Tuning a nanobody against a bacterial DUF7768 protein

The target is a bacterial protein containing a DUF7768 domain. The binding site is a mostly helical surface where hydrophobic side chains lie among polar and charged ones.

Target sequence: MKPVYIAHPLRGNVDKNIESITAICEEIHEQGEVIPFSPIHAFGFVNPVGDQTLVMKYCLMLLLKAEELWVYGDWQQSEGCCIEVGYARSAGIPIKFMGGMMS

Starting nanobody: QVQLVESGGGLVQAGGSLRLSCAASGYTSGILLMGWFRQAPGKEREGVAAMLLPYDLILYADSVKGRFTISRDKGKNTVYLQMDSLKPEDTATYYCAAVTRSGPGSDGLQWGQGTQVTVSS

Modelled complex:
């Protein structure tokens, strides 16, 4: 069972973003085919409007341990997602773009 | 939109040192990450070291920790990779990459042309 890093925007409407990524991870868990890792849930104890310096380091170090990066939401408008996507492409980590939300 | 120029590669004996440079020009204010990646013949490209510029954060691959040091030259948008205690396994083409914000008409990733590092036993 492969570890998959789940990238999703957080800033902006934080509550709606957390609801969205939580539903996504619940669905992935129900399918039972990959190990979903969500940095938003893993580091939920960090203030999302505060300094993100160390959390970004944690996230990228953990991304290097994942077999794939799965990207959700309007990621191009998210600095964090852009960094994750750009780093994964640079490092040769396979990326799945899941597009916008399921309507 | 961002131009990257690498220099500093070459041939060196095992245990030796090299210093790579990557100078960024053009639209440099949007750079989020600059880093070094390498590809040996018959192998997949791998990350070596990266710096997240807004945060001054540094990341290293496990295989190079303690031997390689990434640094930057303030005001010149230049990053360096100091490579010490080189091993034949470090032989590869080394690429500089820059990550910018992604958007319409841009994939947010730029590469240098690569510089060869060859470590003889």
């Amino acid at each position: 069972m492969k570890p998959v890093y789940i990238a999703h925007p957080l800033r902006g409407n934080v509550d709606k973003n957390i609801e969205s990524i939580t539903a996504i991870c619940e669905e992935i868990h129900e399918q039972g085919e990959v190990i979903p890792f969500s940095p938003i849930h893993a580091f939920g104890f960090v203030n999302p409007v505060g300094d993100q310096t160390l959390v970004m380091k944690y996230c990228l170090m953990l991304l290097l341990k994942a077999e794939e990066l799965w990207v959700y939401g309007d990621w191009q408008q998210s600095e964090g997602c852009c960094i994750e996507v750009g780093y994964a492409r640079s490092a040769g980590i396979p990326i799945k773009f899941m597009g916008g939300m399921m309507s | 939109q961002v131009q990257l120029v690498e220099s500093g590669g070459g041939l060196v004996q095992a245990g030796g040192s090299l210093r790579l440079s990557c100078a960024a020009s053009g639209y440099t204010s949007g750079i989020l990450l600059m880093g070094w990646f390498r590809q040996a013949p018959g192998k997949e490209r791998e990350g070596v070291a990266a710096m997240l510029l807004p945060y001054d954060l540094i990341l290293y691959a496990d295989s190079v920790k303690g031997r390689f040091t990434i640094s930057r030259d303030k005001g010149k948008n230049t990053v360096y990779l100091q490579m010490d205690s080189l091993k034949p396994e470090d032989t590869a083409t080394y690429y500089c990459a820059a990550v910018t914000r992604s958007g319409p008409g841009s994939d947010g990733l730029q590469w240098g042309q690569g510089t060869q590092v060859t470590v003889s036993s």

All structures and binding outcomes here are computational estimates, and none has been measured. Residues are numbered sequentially along each chain, not by an antibody scheme. Each trial makes one mutation in the template, the best nanobody so far.

Does L59E, in CDR2, strengthen, weaken or preserve binding? Prediction: It weakens it greatly. L59 rests against target L60, whereas the glutamate variant has no reliable docked position. Placing a charge against a hydrophobic side chain is probably costly.

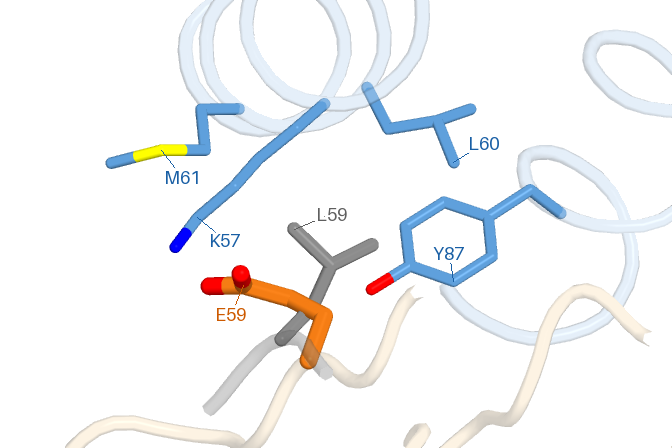
L59E near target K57, L60, M61 and Y87, with the old side chain gray, the new one orange and target residues blue. The close-ups each come from a single predicted structure, whose polar contacts are dashed; the discussion ignores those that don't recur across predictions.

Does R101D, in CDR3, push affinity up or down? Prediction: Down. R101 forms a salt bridge with target E79, and with aspartate the complex cannot be modelled confidently. Reversing the charge likely turns attraction into repulsion.

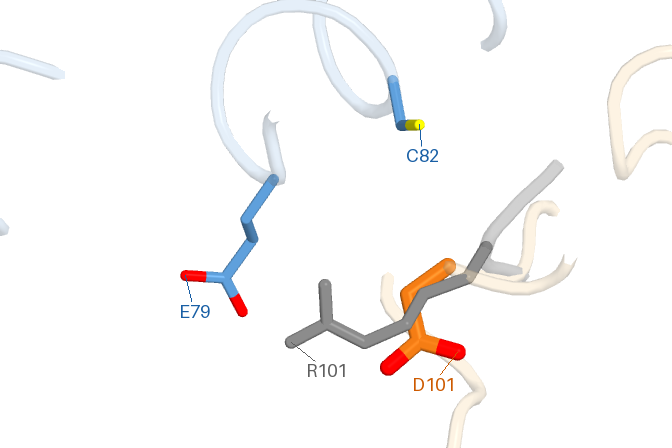
R101D near target E79 and C82.

In what direction, if any, does L109F, in CDR3, move binding? Prediction: Upward. Leucine contacts target R89, while phenylalanine also reaches G86, whose lack of a side chain leaves room. The nanobody shifts, adding contacts from its L33 to target G86 and its F37 to R89, though its Y55 loses a hydrogen bond to E79. The gain may owe more to this reseating than to the ring itself. L109F joins the template.

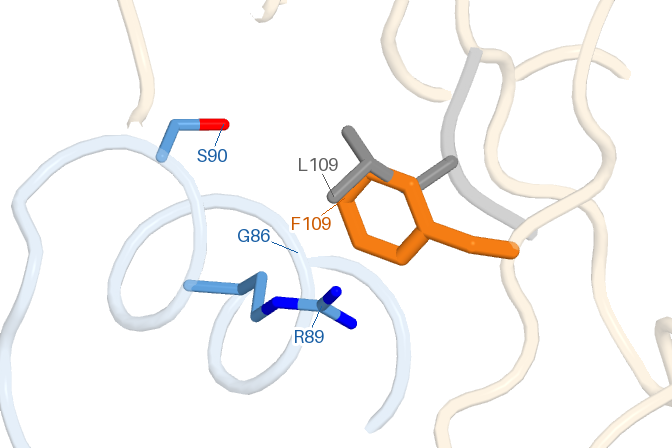
L109F near target G86, R89 and S90.

Does S106W, in CDR3, make this a weaker binder? Prediction: Yes, much weaker. Serine only grazes target W75 and F97, and the tryptophan variant finds no dependable fit. Despite those aromatic neighbours, the large ring may crowd or distort the loop.

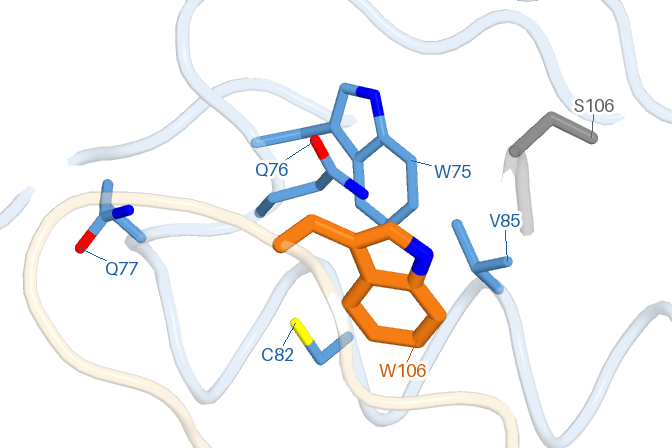
S106W, laid onto the template's pose, near target W75, Q76, Q77, C82 and V85.

Should we expect L59Q to boost binding? Prediction: No, expect a steep decline. In the current template, L59 lies against target Y87, S90 and A91. Glutamine touches L64, Y87 and A91, but the nanobody shifts and its S102 loses a backbone hydrogen bond to target Q76. Even an uncharged polar group seems ill suited to this patch.

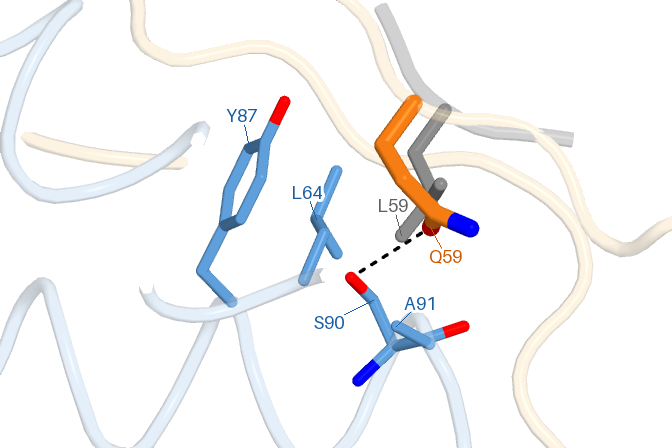
L59Q near target L64, Y87, S90 and A91.

What is the best estimate for L32F, in CDR1? Prediction: Binding weakens sharply. L32 fits against target E79 and I83, and phenylalanine leaves the docking uncertain. Both side chains are hydrophobic, so the ring's size or shape is the likely problem.

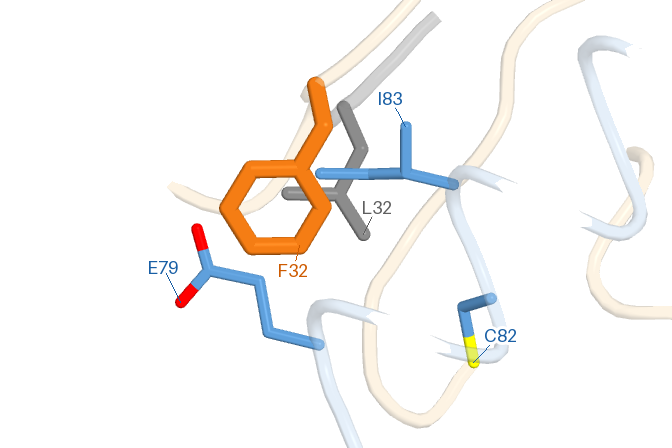
L32F near target E79, C82 and I83.

Does affinity rise or fall with D107A, in CDR3? Prediction: It falls a long way. D107 makes a salt bridge with target R89, which alanine cannot form, and no trustworthy complex emerges. The charge pair probably anchors the loop.

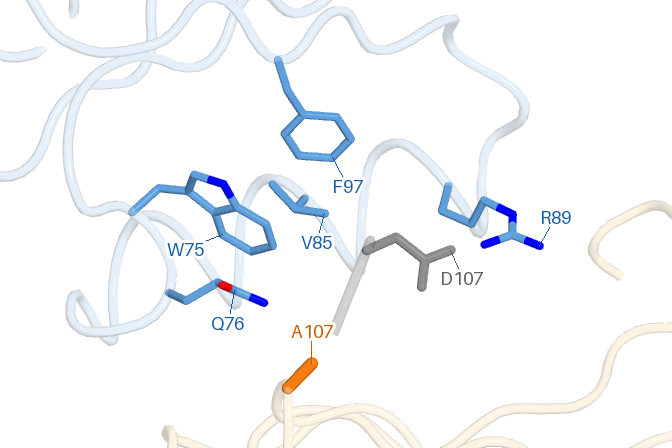
D107A, laid onto the template's pose, near target W75, Q76, V85, R89 and F97.

Which way, if any, does S106T move binding? Prediction: Far downward. Where serine brushes target W75 and F97, threonine gains a backbone hydrogen bond to Q76. However, binder L59 loses target S90 and A91, and binder R101 loses Q77. The branched side chain may reshape CDR3 and disturb the wider fit.

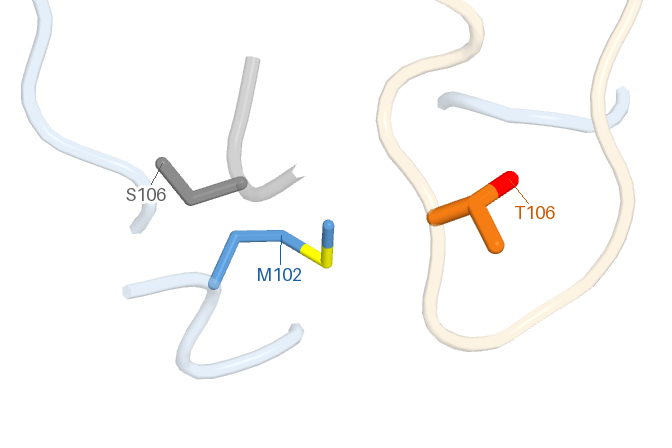
S106T near target M102, with the template laid onto the new pose.

Is the binder weaker with S102D, in CDR3? Prediction: Yes, weaker. S102 hydrogen-bonds to target Q77 and the backbone of Q76, while aspartate keeps no stable contact. Unlike serine's hydroxyl, a carboxylate cannot donate a hydrogen bond, which may explain the loss. A salt bridge gained between binder R101 and target E79 does not compensate.

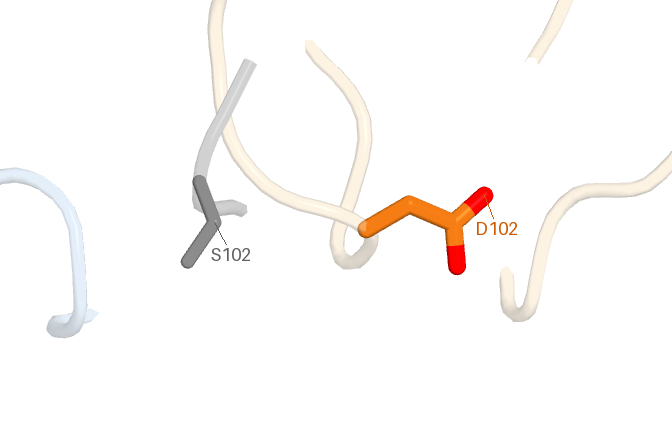
S102D, with the template laid onto the new pose and no target residue close enough to draw.

Is a boost likely from L57P, in CDR2? Prediction: No, expect a decline. L57 sits against target K57, L60 and Y87, but proline only skims K57 and Y87. Binder R101 and S102 also lose contacts. Proline's short ring probably covers too little of the helix and may strain the binder's backbone.

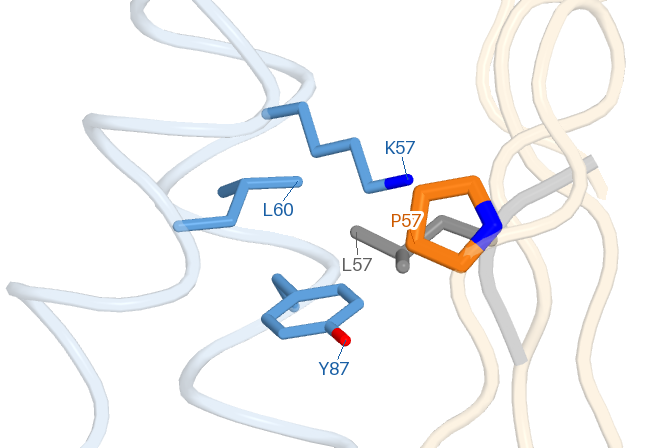
L57P near target K57, L60 and Y87.

Does L57I strengthen, weaken or preserve binding? Prediction: It strengthens it, by this estimate. Isoleucine keeps target K57 and L60 and trades Y87 for M56, while binder G105 loses a hydrogen bond to target Q76. The same hydrophobic bulk, branched differently, may suit the helix better, though the contacts alone do not settle it. L57I is carried forward.

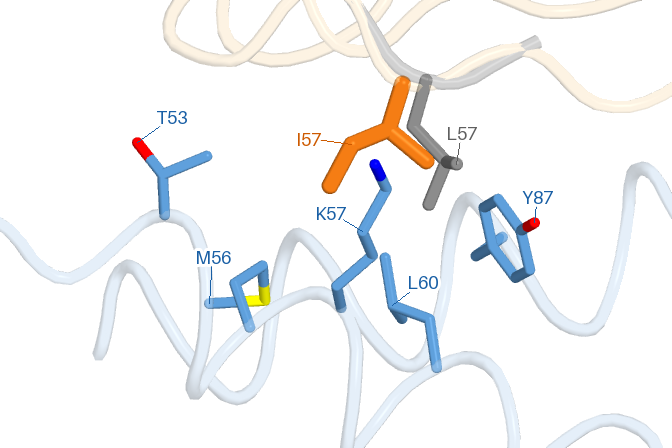
L57I near target T53, M56, K57, L60 and Y87.

Does L59D push affinity up or down? Prediction: Far down. L59 now contacts target L64, Y87, S90 and A91, and the aspartate variant cannot be placed with confidence. As with glutamate and glutamine, a polar group appears to be a poor cover for this largely nonpolar surface.

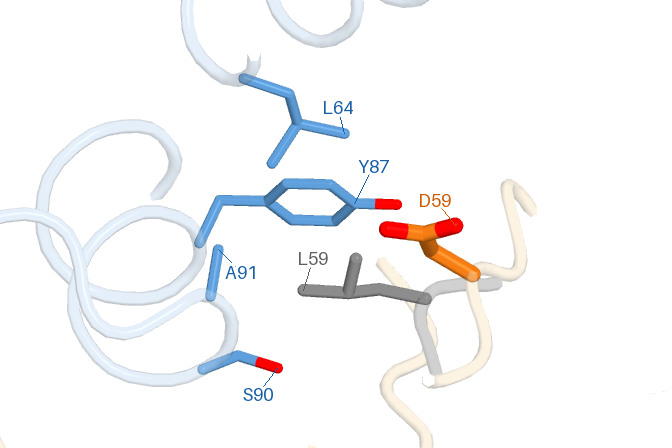
L59D near target L64, Y87, S90 and A91.

In what direction does L52V, in CDR2, move binding, if at all? Prediction: Upward. Valine keeps both of leucine's partners, target I83 and Y87. Binder L33 also gains contact with Y87, and binder Y55 with I83, suggesting that the smaller side chain lets its neighbours settle closer. L52V enters the template.

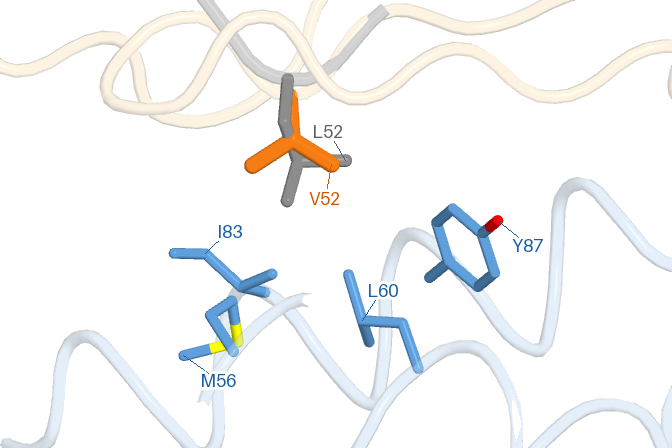
L52V near target M56, L60, I83 and Y87.

Does T100Y, in CDR3, weaken the binder? Prediction: Yes, greatly. Threonine lightly touches target C82, and tyrosine finds no lasting partner. Some contacts appear elsewhere, but binder L33, F37 and V52 lose target G86, R89 and Y87, respectively. The ring seems to unsettle the central packing without adding any of its own.

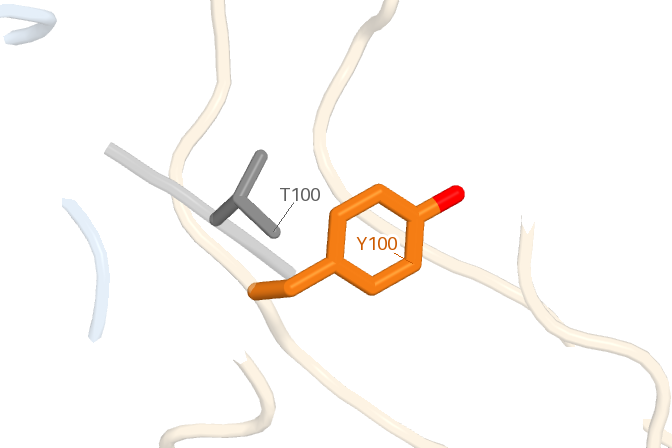
T100Y, with no target residue close enough to draw.

Should we expect V52W to boost binding? Prediction: No, expect a large drop. Valine nestles against target I83 and Y87, whereas tryptophan yields no convincing complex. A site that prefers valine to leucine probably has no room for a double ring.

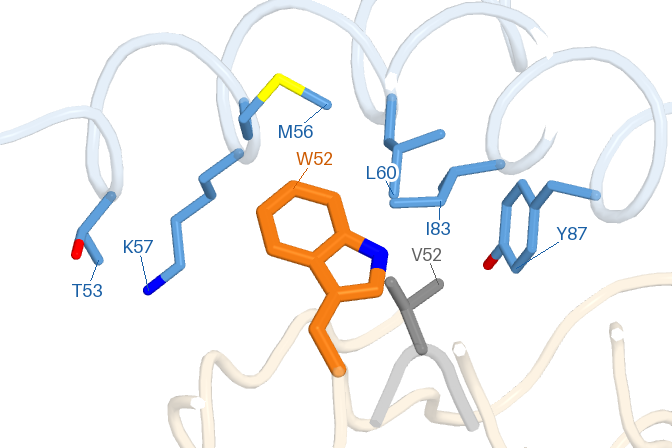
V52W near target M56, L60, I83 and Y87.

Does G108E, in CDR3, strengthen, weaken or preserve binding? Prediction: It weakens it markedly. Glycine just reaches target W75, and glutamate holds no steady contact. The nanobody shifts, gaining some contacts but losing those its L33, F37 and V52 make with target G86, R89 and Y87. The loop may depend on glycine's flexibility or small size.

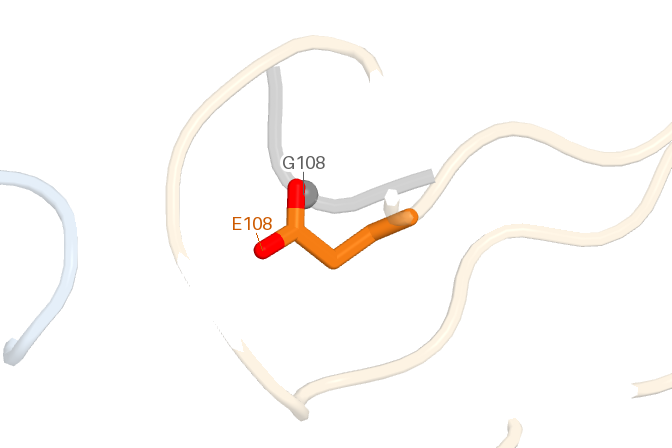
G108E, with no target residue close enough to draw.

Does F109V push affinity up or down? Prediction: Neither, it seems. Phenylalanine lies on target G86 and R89, while valine hardly reaches R89, and CDR3 rearranges its hydrogen bonds to target Q76 and Q77. The ring's contacts therefore appear dispensable in this template, although F109 stays.

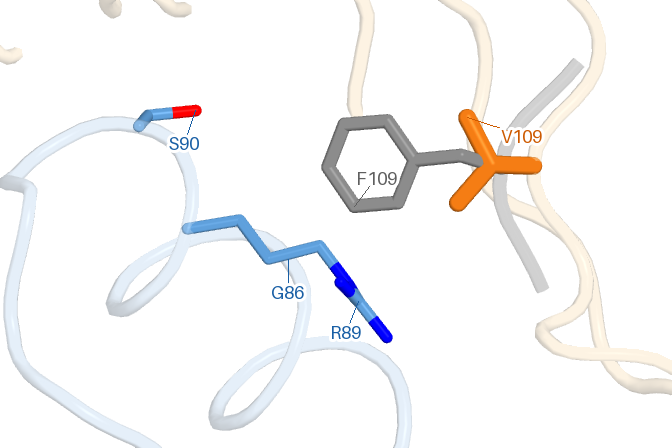
F109V near target G86, R89 and S90.

Which way, if any, does S106D move binding? Prediction: It stays about the same. Serine grazes target W75, Q76 and F97, and aspartate still grazes W75 and F97. This peripheral position seems to accept a charge more readily than the bulk of tryptophan or the branching of threonine. The template keeps S106.

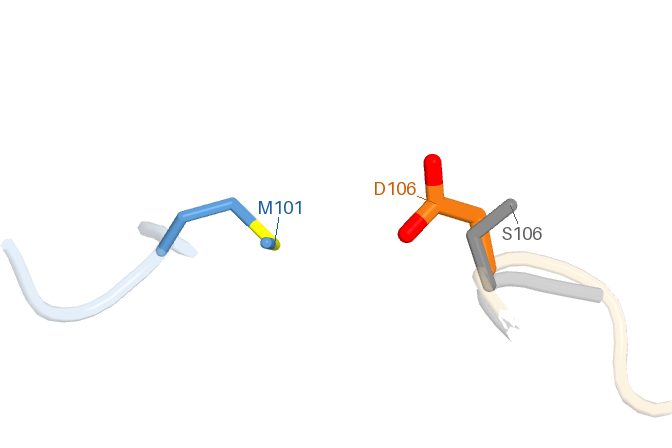
S106D near target M101.

The best design combines L109F, L57I and L52V, and is predicted to bind far better than the starting nanobody, with a confidently modelled interface.

Final nanobody: QVQLVESGGGLVQAGGSLRLSCAASGYTSGILLMGWFRQAPGKEREGVAAMVLPYDIILYADSVKGRFTISRDKGKNTVYLQMDSLKPEDTATYYCAAVTRSGPGSDGFQWGQGTQVTVSS

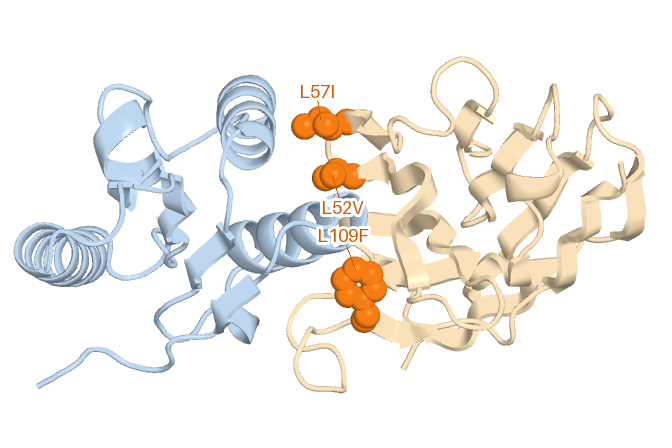
The final complex, with the target pale blue, the binder pale orange and side chains that differ from the start as orange spheres.

The predictions favor well-fitted aliphatic side chains over the target's helices. On the binder, that means leucine at 32 against target E79 and I83, valine at 52 against I83 and Y87, isoleucine at 57 against M56, K57, L60 and Y87, and leucine at 59 against L64, Y87, S90 and A91. Binder L33, F37 and Y55 extend this packing, though they are not varied here. At 109, beside target G86 and R89, phenylalanine beats leucine, and valine does about as well in the later template.

For the polar contacts, the predictions favor keeping binder D107 paired with target R89, S102 hydrogen-bonded to Q76 and Q77, and arginine rather than aspartate at 101. They argue against polar side chains at 59, large rings at 32, 52, 100 and 106, proline at 57, threonine at 106, and glutamate in place of G108.